# Side-chain replacements in a minibinder for a histidine kinase/HSP90-like ATPase domain

The target is a histidine kinase/HSP90-like ATPase domain-containing protein from Chroococcales.

Target sequence: MPSEVLNSPSFPLQFHLQVRTELAALIPVLQWFESHGCPFLPESVLWQCKVALAEGFTNTVRYAHKNLPPTTPIDLELTFSSHSLEIKIWDQGQPFDLQAKLNSPQQDPVAPLEMESDRGLLLMRSLTDTLQYIRTGEGRNCLILQKSF

Starting binder: MKAEELIEIFIYFFNHYFELFGDLMEDPEIDEEKKEKEYKALFYLFNDLFKSFKKSFKEIKEEEKKQ

The predicted pose of the binder on its target:
Amino acid sequence: MPSEVLNSPSFPLQFHLQVRTELAALIPVLQWFESHGCPFLPESVLWQCKVALAEGFTNTVRYAHKNLPPTTPIDLELTFSSHSLEIKIWDQGQPFDLQAKLNSPQQDPVAPLEMESDRGLLLMRSLTDTLQYIRTGEGRNCLILQKSF
Amino acid sequence: MKAEELIEIFIYFFNHYFELFGDLMEDPEIDEEKKEKEYKALFYLFNDLFKSFKKSFKEIKEEEKKQ
């Protein structure tokens, strides 16, 4: 055999899933995440990332895509490095100012929240090391969650 | 992470998703078939994350006993 057998995976490892805009897709999304995360993540990190992913996906379905057809795709990406996981959730909705919502006077996670989407954002922030939401030039937005381990 | 911190995060998550479930059940614009599908997804989410929570809790408690 002229090609060498690859005995060691090289980072980063990247995985992609596309689902429709429906809450029922949480089932395949979480199964997909666990199948790829289980070999790399400690149980507490796996659990925290599953919660953050569920919140981010739910926010995409209920708020970012609120006025879009249920057939609108949601793209999900995982990037594993040796000590970090990045989760990207792509949406086609109208952009919102994540930093403004996160910097509001009601950033205390135990304080009463005025909007239910704020609770999901605060939970994602508390469970991850970085949380970003960017608008790309392709008419899509990307929620980026990163957790070191 | 301490076991108490894990419990507090789970309680916060539980309350958030229970409110989401309540909103779904009270929304008059969602028909019963769609409510059932979304209810099943929320129920799956809760059970799946609770299973993972129990694993994390056991691991943290075992680490605390070794100290």

All structures and outcomes here are model predictions, not experimental measurements.

(1) E38D changes a glutamate in the binder's second helix that rests against target L23. The replacement is predicted to boost binding greatly and enters the working design. Aspartate keeps the L23 contact, while binder A41 and L45 now meet target I27 and L30. Shortening the side chain by one carbon may let this helix settle closer to that hydrophobic patch.

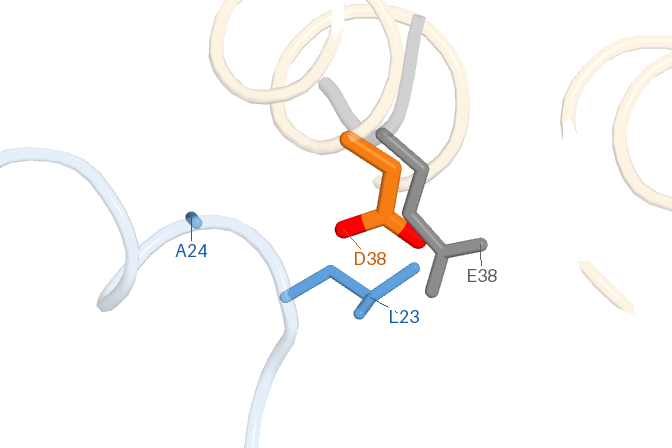
E38D beside target L23 and A24, with the old side chain in gray, the new one in orange and target residues in blue. These views use one predicted model apiece and draw its polar contacts as dashes; the text follows the consensus of the predictions, so the two can differ.

(2) I9Y replaces a first-helix isoleucine that lies against target W47 and L127. Predicted binding is improved, and the tyrosine is carried forward. It holds both contacts and also reaches target S126, while binder Y12 picks up target L122. A ring tipped with a hydroxyl plausibly suits a hydrophobic surface with a polar edge.

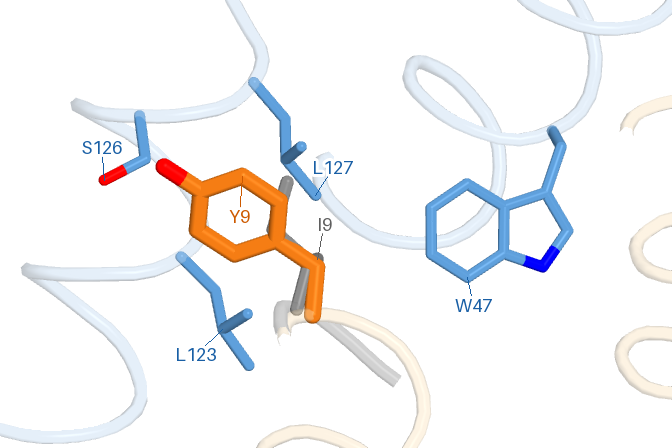
I9Y with target W47, L123, S126 and L127.

(3) F13L alters a first-helix phenylalanine in contact with target V51. This variant is predicted to bind much more weakly and is dropped. Leucine touches target V51 and L123, but binder Y9 loses target S126 and binder F10 loses target W47. The flat ring may help position its neighbors in a way that a branched side chain cannot.

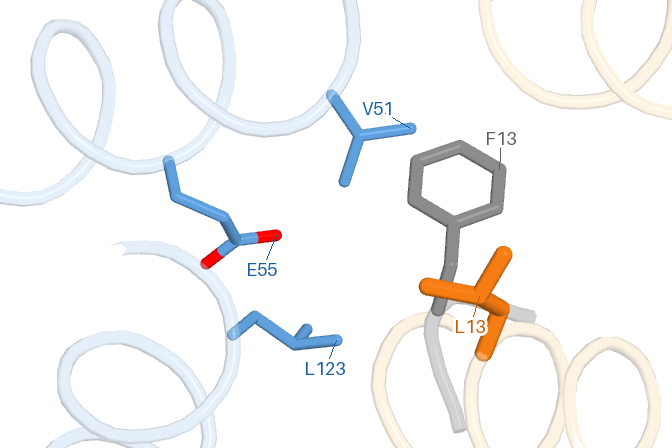
F13L with target V51, E55 and L123.

(4) Y9M swaps out the tyrosine that spans target W47, S126 and L127. The modelled interface deteriorates, so tyrosine stays. Methionine covers W47 and L127 but misses S126, as isoleucine did. Hydrophobic contact alone seems to supply only part of what this site can use.

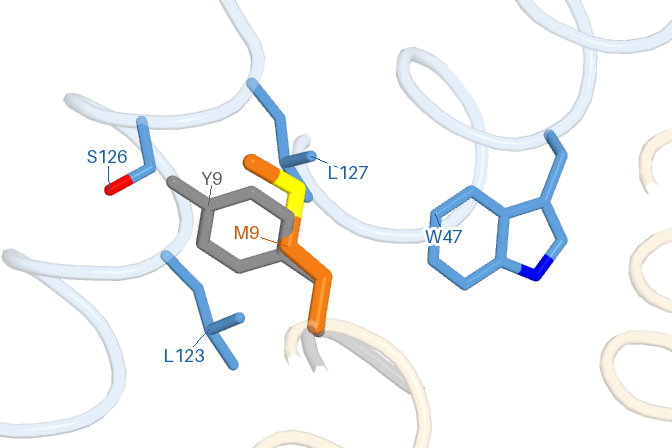
Y9M with target W47, L123, S126 and L127.

(5) F13D puts an acid in place of the ring next to target V51. It is predicted to diminish binding and is set aside. Aspartate sits against target V51 and L123, close to the like charge of target E55. Repulsion could contribute, but neutral leucine fared worse, so loss of the phenylalanine's shape is the likelier common cause.

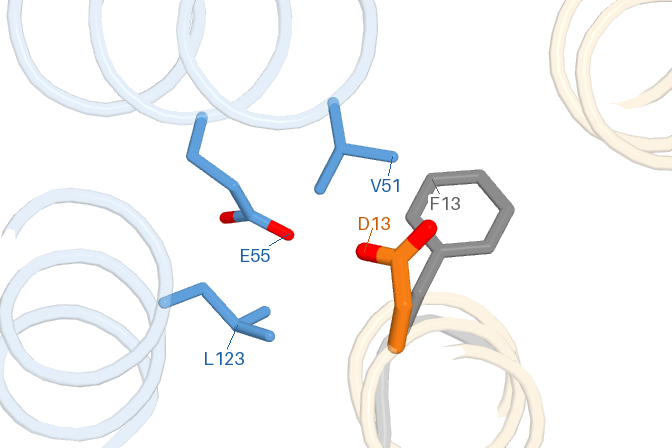
F13D with target V51, E55 and L123.

(6) S52F+S56A replaces two second-helix serines, which touch target W47 and S44 respectively. By the model, the variant is far less likely to bind, and both serines remain. F52 still meets W47, but A56 has no consistent partner, and binder M1 and F10 lose target Q48 and W47. Crowding around the tryptophan or the missing S44 contact could be responsible, and the pair does not reveal which.

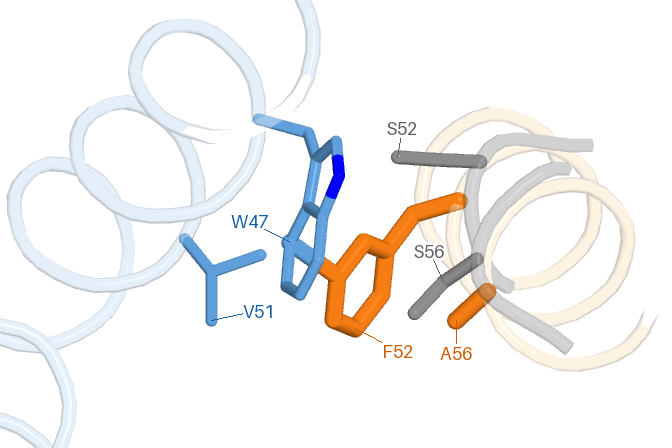
S52F+S56A with target W47 and V51, the old binder superposed on the new pose.

(7) S52G removes just the serine side chain beside target W47. Predicted binding is essentially unchanged, and the working design keeps serine. Glycine only grazes the tryptophan, which suggests that the serine's contact contributes little.

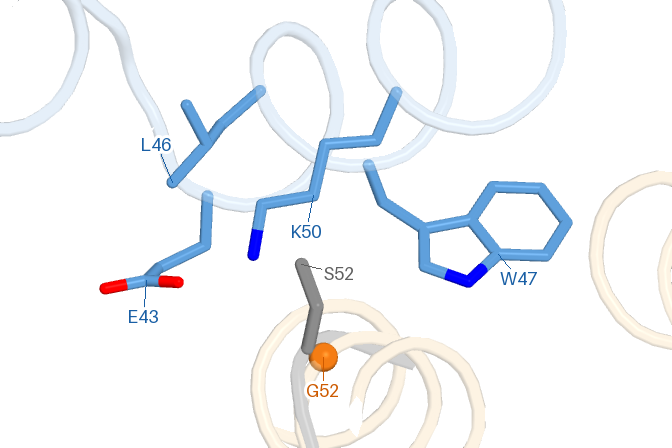
S52G with target E43, L46, W47 and K50.

(8) M1H changes the binder's first residue, a loop methionine that leans on target Q48. Predicted binding is sharply reduced, and methionine is retained. Histidine finds no lasting contact, binder F10 leaves target W47, and binder L49 loses its backbone hydrogen bond to that tryptophan. The flexible methionine may help seat this end of the binder.

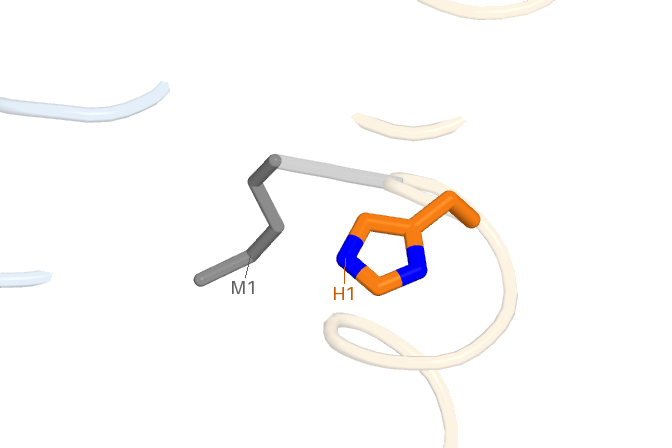
M1H, with the old binder superposed on the new pose and no target residue near enough to draw.

(9) D38V replaces the aspartate that touches target L23. The model rates this variant much less likely to bind, and it is discarded. It cannot be placed on the target with confidence, so there are no contacts to explain the result. Valine is about as short as aspartate, which hints that polarity or shape matters along with length.

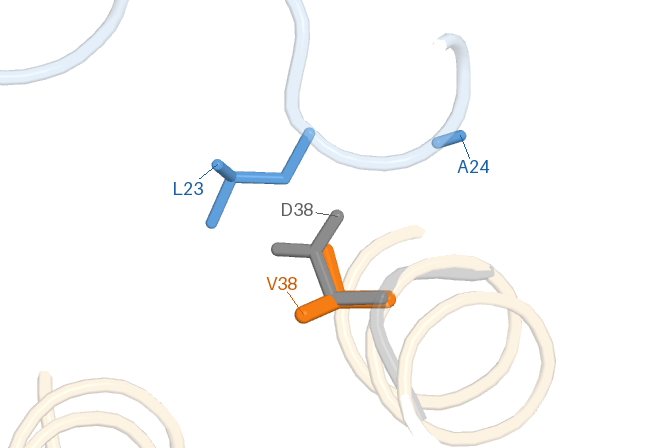
D38V superposed on the earlier design's pose, with target L23 and A24.

(10) F13Y adds a hydroxyl to the ring that contacts target V51. The modelled interface deteriorates badly, and phenylalanine stays. Tyrosine still reaches V51, but binder Y17 loses its hydrogen bonds to target T58 and the backbone of target A54. With leucine and aspartate also predicted to bind more weakly, the site appears to need a close match in both shape and hydrophobicity.

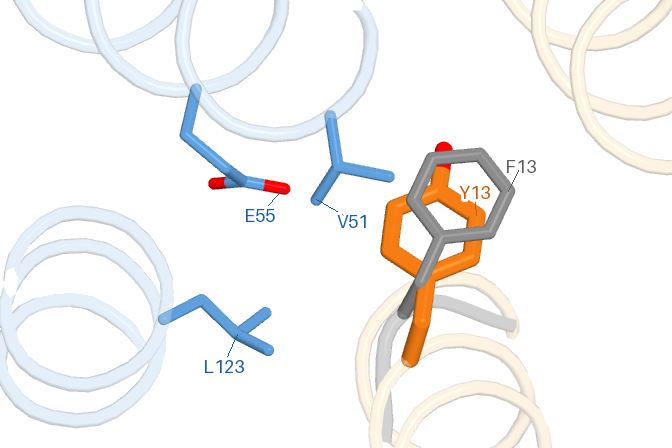
F13Y with target V51, E55 and L123.

(11) K37E reverses the charge of a second-helix lysine that only brushes target A24. Predicted binding stays about level, and the replacement is not adopted. The glutamate lies near the like charge of target E22 with no evident penalty, perhaps because water screens charges at the rim of the interface.

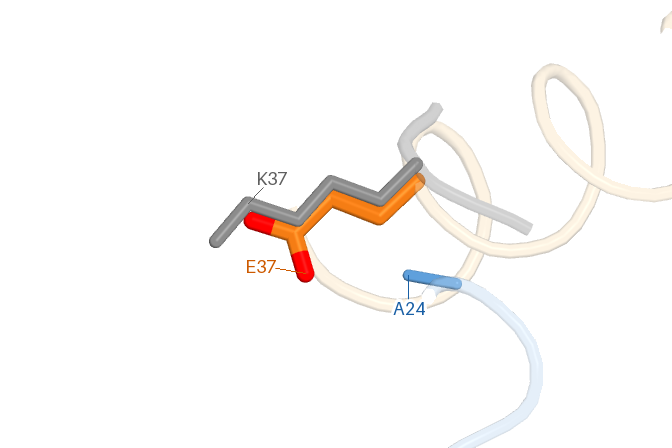
K37E with target A24.

(12) H16N+Y44I changes one residue in each helix. Binder H16 hydrogen-bonds to target E55 and the backbone of target E116 and touches target R119, while binder Y44 covers target I27, L30 and Q31. The pair is predicted to diminish binding severely, and neither replacement is kept. N16 retains only R119, and I44 only I27. Both smaller side chains give up contacts, so the loss cannot be assigned to either alone.

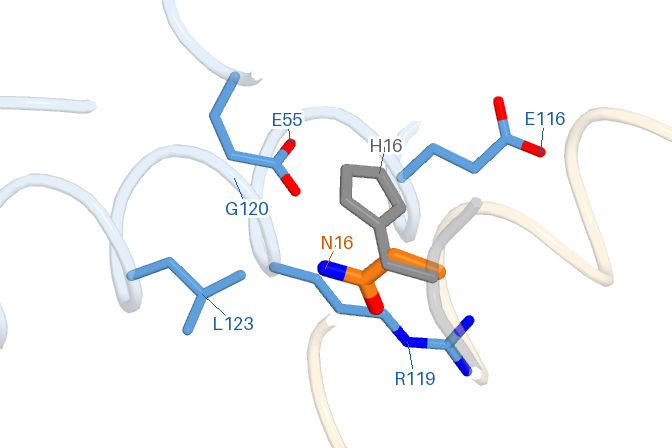
H16N with target E55, E116, R119, G120 and L123.

(13) Y9F takes the hydroxyl off the tyrosine lying across target W47, S126 and L127. The variant is predicted to bind far more weakly, leaving tyrosine in place. Phenylalanine keeps W47 and L127 and adds target L123, but misses S126. Of the four side chains tried here, only tyrosine reaches that serine. This points to the hydroxyl as important, although no hydrogen bond from it appears in the model.

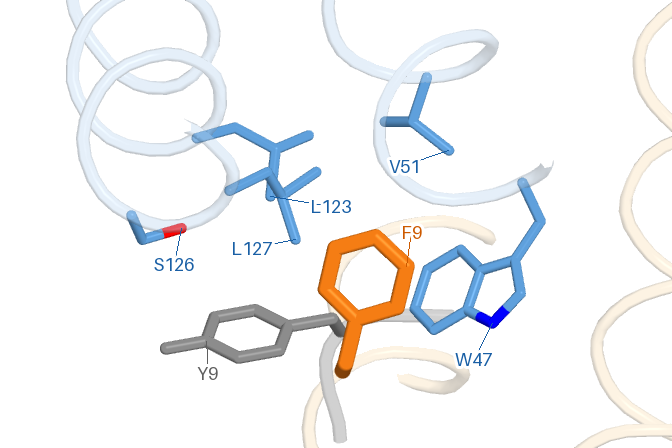
Y9F with target W47, V51, L123, S126 and L127.

(14) S56R puts a long, positive side chain where serine meets target S44. Predicted binding is reduced, and the working design stands. Arginine touches S44 and extends to target W47, while binder F10 loses its W47 contact and binder L49 its backbone hydrogen bond there. The added bulk probably disturbs the residues already fitted around the tryptophan.

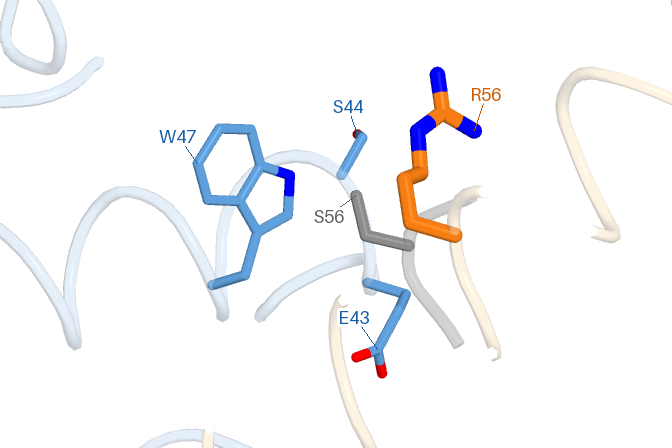
S56R with target E43, S44 and W47.

(15) E8Y+L24V changes two first-helix residues: E8 has no regular target partner, and L24 makes only glancing contact with target L23. The variant is predicted to bind more tightly, and both replacements join the working design. Y8 lies against target L113, while V24 remains marginal. Binder L20 and D23 also gain contacts with target T58 and R62 respectively, although binder F13 loses target V51. Covering the leucine with a ring is an appealing explanation, but neither replacement is tested alone.

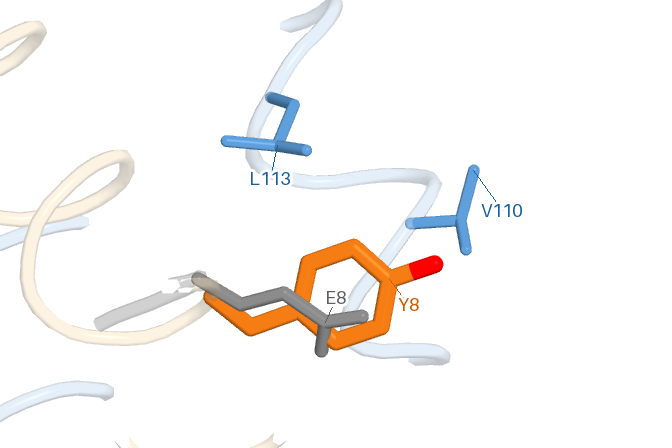
E8Y with target V110 and L113.

(16) M1Y+E19K replaces the methionine on target Q48 and a first-helix glutamate that forms a salt bridge with target R119 while sitting against the like-charged target E116. The modelled interface deteriorates markedly, and the pair is dropped. Y1 keeps Q48 and K19 still touches E116, but the salt bridge is gone, and binder E59 and I60 lose contacts with target S44. The broken ion pair may matter, though the earlier sensitivity of binder position 1 makes tyrosine a suspect too.

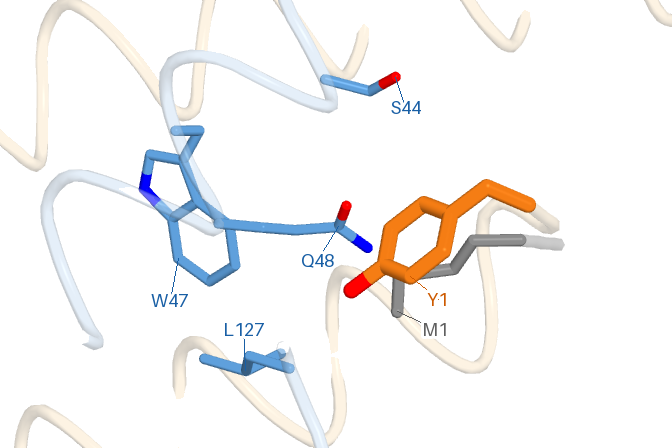
M1Y with target S44, W47, Q48 and L127.

(17) F53M replaces a second-helix phenylalanine resting on target W47. By the model, this variant is less likely to bind, so phenylalanine remains. Methionine still touches the tryptophan, but binder F10 loses contact with it, as does the backbone hydrogen bond from binder L49. A rigid ring may organize this cluster better than a flexible chain.

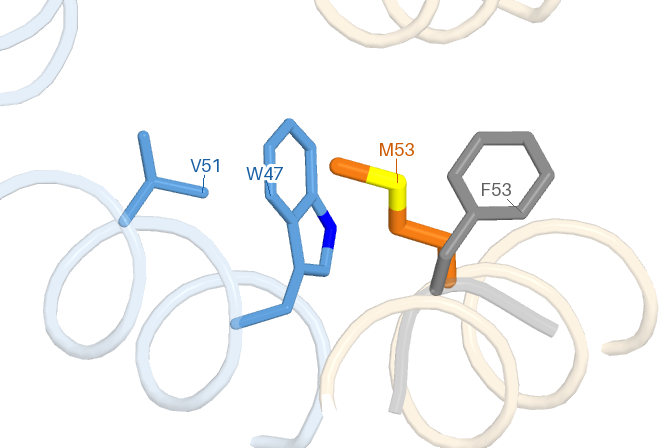
F53M with target W47 and V51.

The best design overall is variant 15, which carries E8Y+I9Y+L24V+E38D. It is predicted to bind much more tightly than the starting binder, with a confidently modelled interface.

Final binder: MKAEELIYYFIYFFNHYFELFGDVMEDPEIDEEKKEKDYKALFYLFNDLFKSFKKSFKEIKEEEKKQ

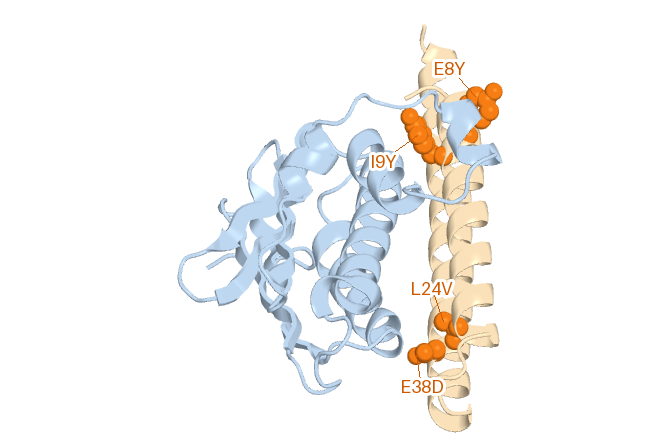
The final complex, with the target in pale blue, the binder in pale orange and side chains that differ from the start as orange spheres.

The predictions favor a binder that surrounds target W47 with hydrophobic side chains, here L6, Y9, F10, L49 and F53. Binder position 9 does best with tyrosine, which also reaches target S126, and position 53 prefers an aromatic ring to methionine. Nearby, the model favors methionine at binder position 1 and small residues at 52 and 56. Phenylalanine is preferred at binder position 13, even though its target V51 contact does not persist in the final design.

Along the target's L23, I27 and L30 patch, the predictions favor a short acid at binder position 38, with A41, Y44 and L45 covering the hydrophobic surface. Polar pairings complete the modelled interface: binder H16 with target E55, binder E19 with target R119, binder D23 with target R62 and binder D48 with target K50. Tyrosine at binder position 8 extends coverage to target L113. Support for these pairings and for Y8 and Y44 comes only from modelled contacts or paired replacements.

The predictions argue against adding bulk beside target W47 from the second helix, removing the hydroxyl from binder Y9 or adding one to binder F13, and placing valine at binder position 38. Charge reversal at binder position 37 and glycine at 52 appear tolerated, but bring no predicted gain.